The target is a DUF465 domain-containing protein from Mesorhizobium, possibly just one domain of it.

Target sequence (its residues are named without a prefix): MSDQDQTEIRLEFAKLKQEHADFDAAINAMIAMACDPLQIQRMKKKKLVIKDRLAKLEDRMIPDIIA

Starting antibody Fv (heavy chain H: and light chain L:, each numbered sequentially): VH: EVQLVESGPGLVQPSQSLSITCTVSGFSLSREPIHWVRQSPGKGLEWLGVILPISITYYNAAFISRLSITKDNSKSQVFFKMNSLQPNDTAVYYCDRFDTFTYGMDYWGQGTLVTVSA VL: DVLMTQSPLSLPVSLGDQASISCRSSQTLLTEYGNNVLEWYLQKPGQSPKLLIYKASNRAYGVPDRFSGSGSGTDFTLKISRVEAEDLGVYYCFQSFSGQATFGGGTKLEIK

This is the structural model for those sequences.
């Protein structure tokens, strides 16, 4: 696996990690406002899909001594 | 320190659109909801809407046909647009941060006065 | 829509008096997590509103302990044990239940 492939994987991982955190913040806000439970559940499912993709990307990453 | 600053046009003609920019600092706009509230002269507070993380929005039903709230997280800016203004839309308009940990609007902008000509 | 009713609309007091402000909602604000989604705000003359109480009974940072919130479900009370000059202004209750938020009509705390 090339250095460019590892760079691309790390970039996508960082983007998805931010997206996961943003969904988590959105879910917390919806809970704090007691929004519709079905809407909250749909958001939780989307967050889970992002988490599964993060796990697959993490399996492809070569450990970085700086990180 | 957390700050919110509203920037609006001051004076608007009847039937025109209102655009206000809320510029935030001291926190991440991607993680905290931003509420919009107005106060007509000598009157109480009126909730207008909220933009949540990932740009989920809720609007006061009375305004939903003419109100749009958007944001640009990279610029730390929230954009408020309301169409078809009339004189009774004259008010001070506030943006404020909702803290999902404490469940409260803990930081408010100083507000911007918008006057709609009679 | 959740209707929020505050009383009284005007509350004249002498400095040092106890003050009590009522807020009633048209539906329960108690969530399944045991929290009441009810806040109290004070707007002093010429200022933006400031958060006093969140989750019905918790004082926000920097709020003196002479302020206390109580109640659950549909009936809520804000009490000020000894009114000071800096407490004068308009008090609002607020709820954001079900993604639709409403303010109460306000209670003006003023000197007799």

All structures and binding outcomes here come from computation, not measurement.

The first mutant pairs H:p.Ile56Pro with H:p.Tyr58Pro in CDR-H2, and predicted affinity falls sharply. In the starting design, H:Ile56 rests against Met43, while H:Tyr58 lies on Cys35 and hydrogen-bonds to Gln39. The mutant cannot be placed reliably on the target. Prolines restrict the backbone and lack its amide hydrogen, so they may distort this stretch as well as removing contacts, though their individual effects cannot be separated.

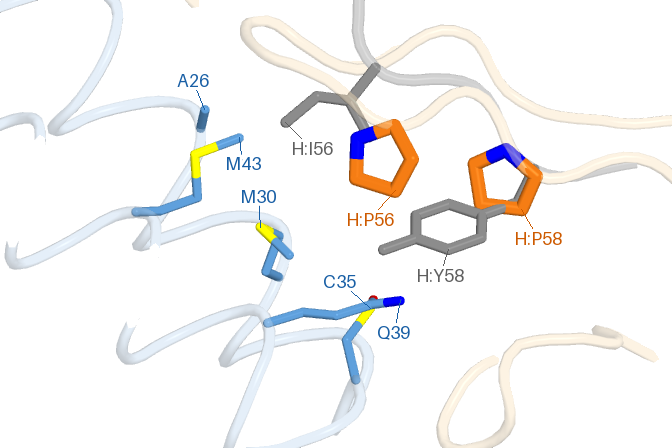
H:p.Ile56Pro and H:p.Tyr58Pro are overlaid on the baseline pose near Cys35, Gln39 and Met43, with old side chains gray, new ones orange and target residues blue. The close-ups each come from a single predicted structure, whose polar contacts are dashed; the text counts only contacts that most of the models share.

Combining H:p.Thr100Asp in CDR-H3 with L:p.Gly99Asp in CDR-L3 is predicted to weaken binding greatly. H:Thr100 sits against Ala29 in the baseline, and L:Gly99 grazes Met33 and Cys35. No dependable binding mode emerges for the mutant. Burying carboxylates against these largely nonpolar residues is probably costly, but either substitution could be responsible.

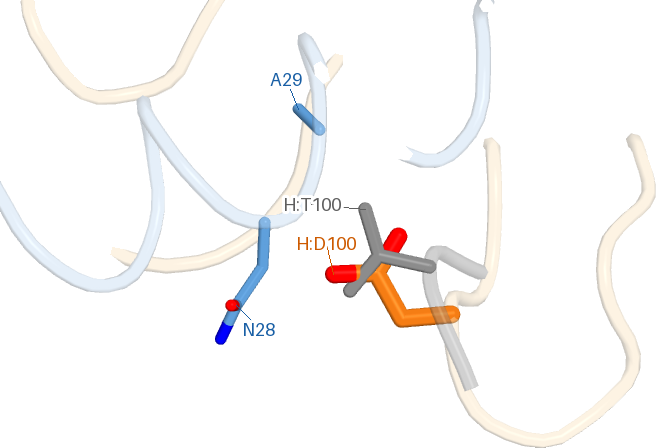
H:p.Thr100Asp is overlaid on the baseline pose beside Asn28 and Ala29.

With H:p.Thr100Trp alone, computed binding goes down steeply. The threonine's contact with Ala29 gives way to a complex whose arrangement is uncertain. Alanine lets a partner come very close to the helix, which likely leaves too little room for an indole ring.

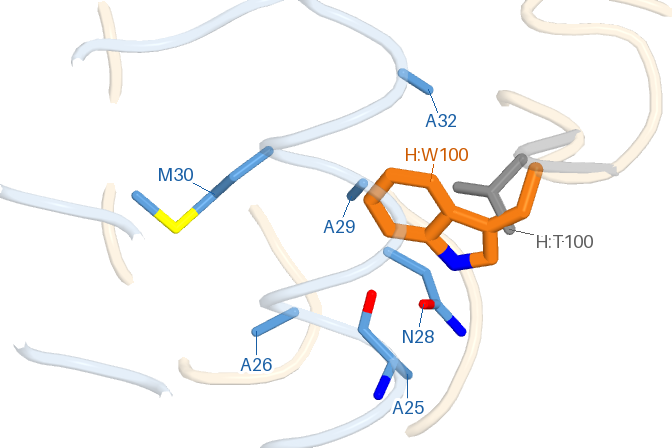
H:p.Thr100Trp is overlaid on the baseline pose near Ala25, Asn28, Ala29 and Ala32.

The H:p.Tyr58Thr mutant is a poorer predicted binder. Tyrosine reaches both Cys35 and Gln39, whereas threonine makes no lasting contact with the target. It keeps a hydroxyl but seems too short to span the gap.

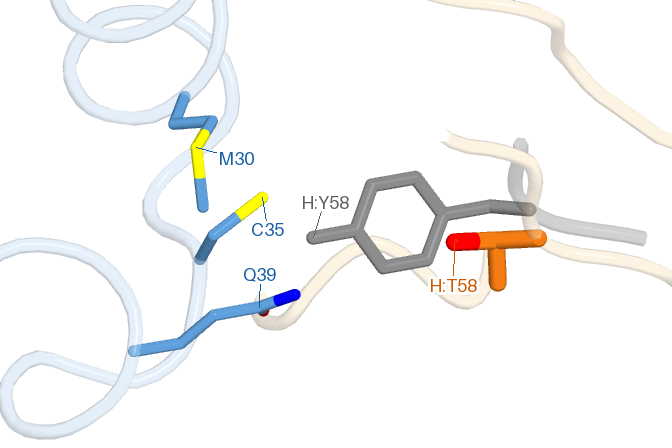
H:p.Tyr58Thr is shown with Met30, Cys35 and Gln39.

Under H:p.Pro53Thr in CDR-H2, the modelled interface deteriorates severely. The proline lies against Ala25 and Ala26, and with threonine the antibody's position becomes doubtful. The compact, nonpolar ring plausibly both fits this flat patch of helix and holds the loop in shape.

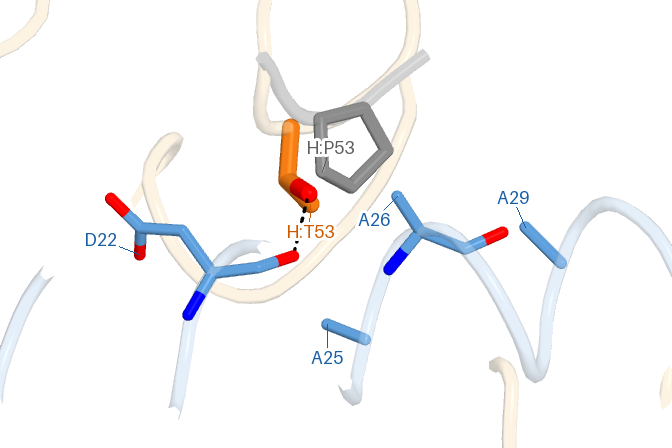
H:p.Pro53Thr is shown with Asp22, Ala25, Ala26 and Ala29.

Next comes H:p.Phe98Leu in CDR-H3, and predicted affinity rises. Phenylalanine presses on Ala32, while leucine only brushes Ala29 and Ala32. Elsewhere, H:Tyr103 gains contact with Ile31, and H:Ile54 and H:Ile56 lose Met43. These contacts do not readily explain the gain, though a smaller side chain may let the antibody settle more comfortably on the helix. This mutant becomes the baseline.

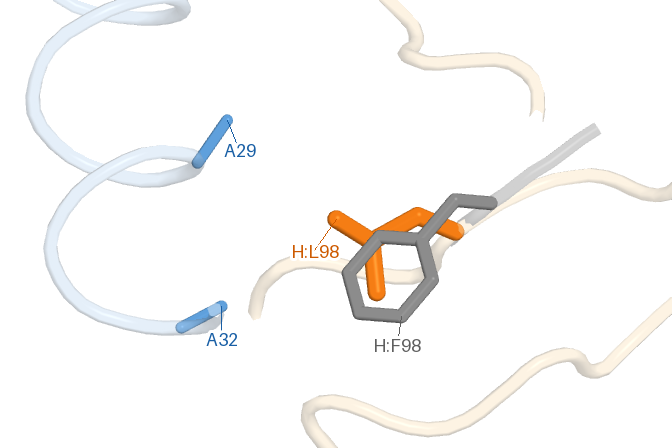
H:p.Phe98Leu is shown with Ala29 and Ala32.

Adding L:p.Ser98Asn in CDR-L3 is predicted to strengthen binding. The serine's backbone hydrogen-bonds to the backbones of Met33 and Ala34, where the target's helix runs into a loop. Asparagine keeps only the Ala34 bond, while H:Arg31 loses contact with Ala21 and L:Phe97 eases away from Ala34. Asparagine often suits turns and might favor this loop's shape, but the contacts themselves offer no explanation. The substitution is carried forward.

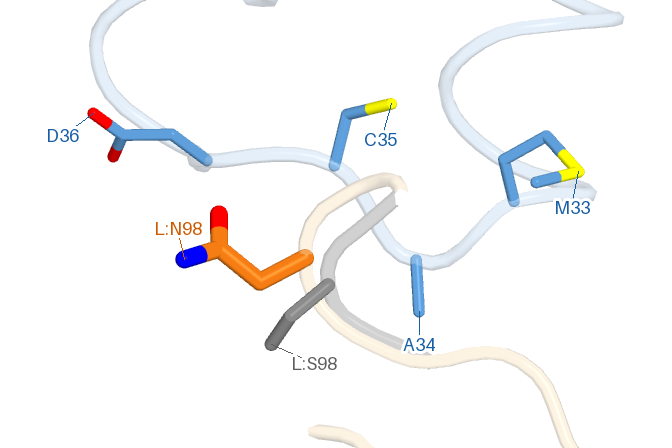
L:p.Ser98Asn is shown with Met33, Ala34, Cys35 and Asp36.

L:p.Glu32Gln in CDR-L1 leaves computed binding about level. Both side chains lean on Pro37, and they are similar in size and shape, so the negative charge appears to matter little. The baseline keeps glutamate.

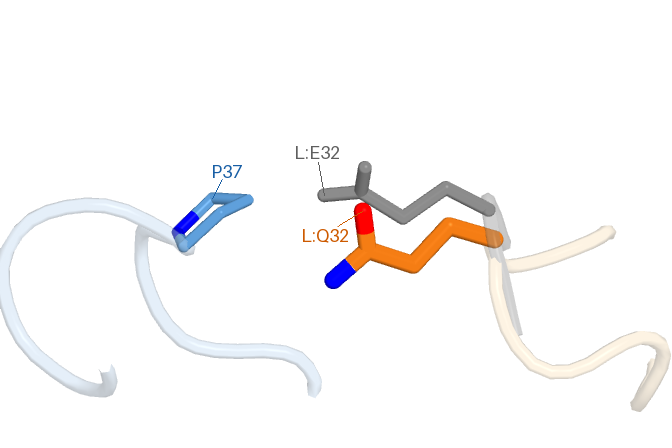
L:p.Glu32Gln is shown with Pro37.

With H:p.Tyr58Gln, predicted affinity falls. In the current baseline, the tyrosine's contact is with Cys35, which glutamine trades for a hydrogen bond to Gln39. H:Ile56 regains Met43, and H:Arg31 loses Ala25. Threonine also gives up Cys35 and also fares worse, suggesting that the ring's packing supplies something a polar contact cannot replace. Tyrosine stays.

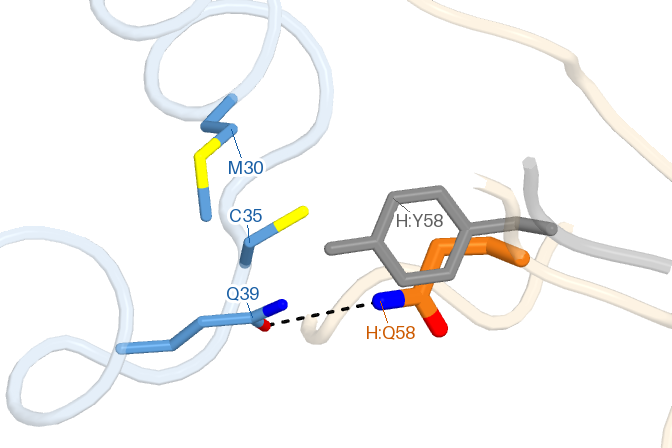
H:p.Tyr58Gln is shown with Met30, Cys35 and Gln39.

The L:p.Tyr33Glu mutant, altered in CDR-L1, is neither a better nor a poorer predicted binder. Tyrosine lies against Ile31, while glutamate forms no persistent contact. Unlike the ring of H:Tyr58, this one seems dispensable, perhaps because it sits at the rim of the interface, where a charge can remain in water. The baseline is unchanged.

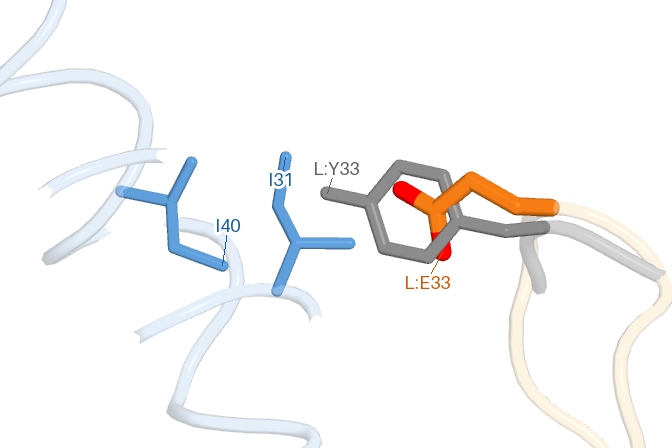
L:p.Tyr33Glu is shown with Ile31 and Ile40.

When H:p.Ile54Leu in CDR-H2 and L:p.Ser96Thr in CDR-L3 are made together, the modelled interface improves. Leucine covers Asp22, Phe23 and Ala26, as isoleucine does, and threonine keeps serine's contact with Met33. H:Arg31 also recovers Ala21. Shifting a branch point and adding a methyl group may each refine an existing fit, but neither is tested alone, so the credit belongs to the pair. Both enter the baseline.

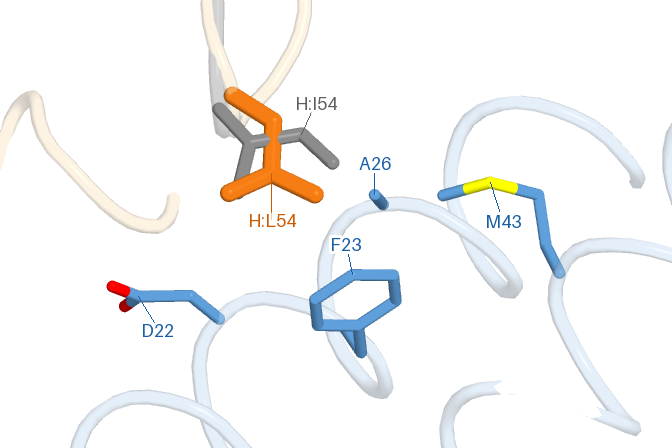
H:p.Ile54Leu is shown with Asp22, Phe23, Ala26 and Met43.

Predicted affinity holds roughly steady with L:p.Val37Met in CDR-L1. Valine only just reaches Ala32, whereas the longer methionine settles against Ala32 and Ala34. Meanwhile, H:Arg31 loses a hydrogen bond to Gln18. The changes may offset each other, or the added packing may simply be worth little. Valine is retained.

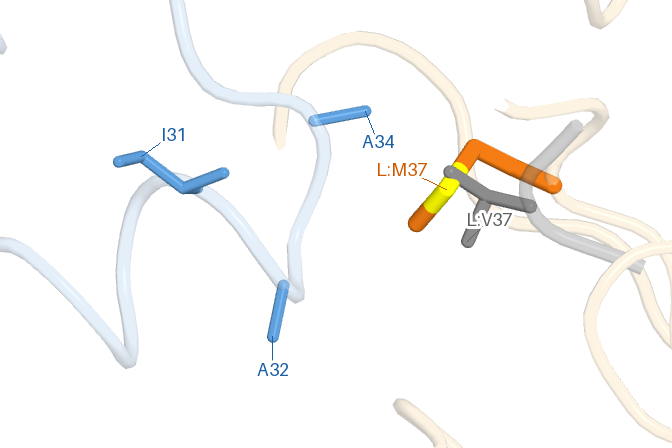
L:p.Val37Met is shown with Ile31, Ala32 and Ala34.

Pairing L:p.Val37Met with L:p.Phe97Ile in CDR-L3 makes no appreciable difference to computed binding. Methionine again makes fuller contact with Ala32 than valine does, and isoleucine skims Met33 and Ala34 just as phenylalanine does. Since methionine alone is also neutral, the aromatic ring of L:Phe97 appears unnecessary. Neither substitution is kept.

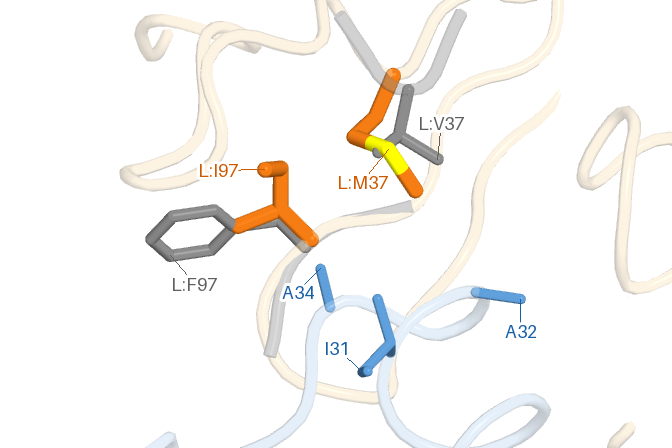
L:p.Val37Met and L:p.Phe97Ile are shown with Ile31, Ala32 and Ala34.

H:p.Tyr103Phe in CDR-H3 is predicted to leave binding much as it is. Tyrosine rests on Ala32, and phenylalanine meets both Ile31 and Ala32, while the bond from H:Arg31 to Gln18 disappears. Either ring can cover this nonpolar patch, so the hydroxyl seems to contribute little. The baseline keeps tyrosine.

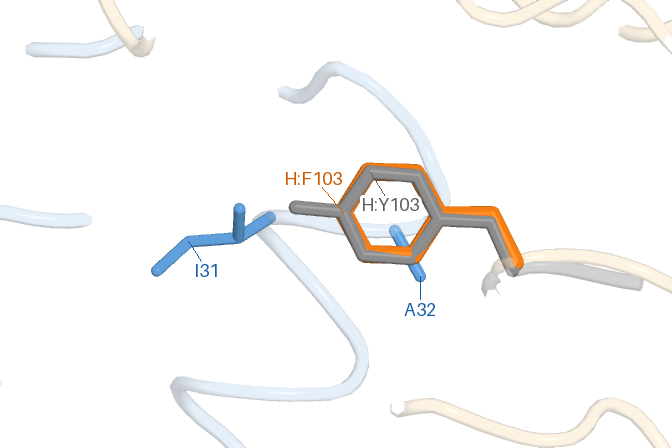
H:p.Tyr103Phe is shown with Ile31 and Ala32.

With L:p.Thr31Asp in CDR-L1, the modelled interface is of about the same quality. Threonine makes only a glancing contact with Ala34, and aspartate has no consistent partner on the target. There is little to lose here, and the charge can probably stay solvated. The substitution is not adopted.

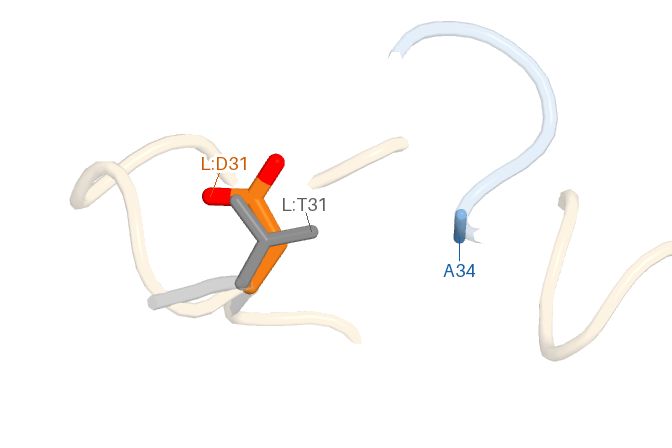
L:p.Thr31Asp is shown with Ala34.

The best design overall carries H:p.Ile54Leu, H:p.Phe98Leu, L:p.Ser96Thr and L:p.Ser98Asn. It is a far better predicted binder than the starting antibody, and its interface is modelled with confidence.

Final sequence: VH: EVQLVESGPGLVQPSQSLSITCTVSGFSLSREPIHWVRQSPGKGLEWLGVILPLSITYYNAAFISRLSITKDNSKSQVFFKMNSLQPNDTAVYYCDRLDTFTYGMDYWGQGTLVTVSA VL: DVLMTQSPLSLPVSLGDQASISCRSSQTLLTEYGNNVLEWYLQKPGQSPKLLIYKASNRAYGVPDRFSGSGSGTDFTLKISRVEAEDLGVYYCFQTFNGQATFGGGTKLEIK

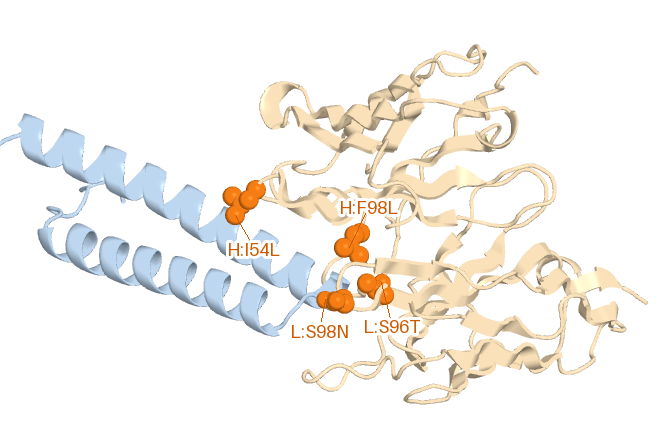
The final complex is shown whole, with the target pale blue, the antibody pale orange and the side chains that differ from the start as orange spheres.

The predictions favor a close, mostly nonpolar fit along the target's alanine-rich helix. That means the rigid H:Pro53 over Ala25 and Ala26, H:Leu52 on Ala29 and Met30, and a small, uncharged H:Thr100 against Asn28 and Ala29. Aliphatic H:Leu54 covers Asp22, Phe23 and Ala26, and either tyrosine or phenylalanine serves at H:103 over Ala32. In the final model, Met33 is surrounded by H:His35, H:Val50, H:Leu98 and L:Thr96, with leucine preferred to phenylalanine at H:98.

Beyond that helix, the predictions favor tyrosine at H:58, which lies on Cys35 and hydrogen-bonds to Gln39. Other polar contacts flank the nonpolar center. H:Arg31, never substituted, forms a salt bridge with Asp22 and a hydrogen bond with Gln18, while L:Asn98 and L:Gly99 bond backbone to backbone with Ala34 and Met33, respectively.

The changes to avoid, by these predictions, are great bulk at H:100, threonine in place of H:Pro53, and smaller polar side chains at H:58. The same goes for prolines together at H:56 and H:58, and aspartates together at H:100 and L:99. The CDR-L1 positions tested and L:97 tolerate the substitutions tried, but none of those brings a computed gain.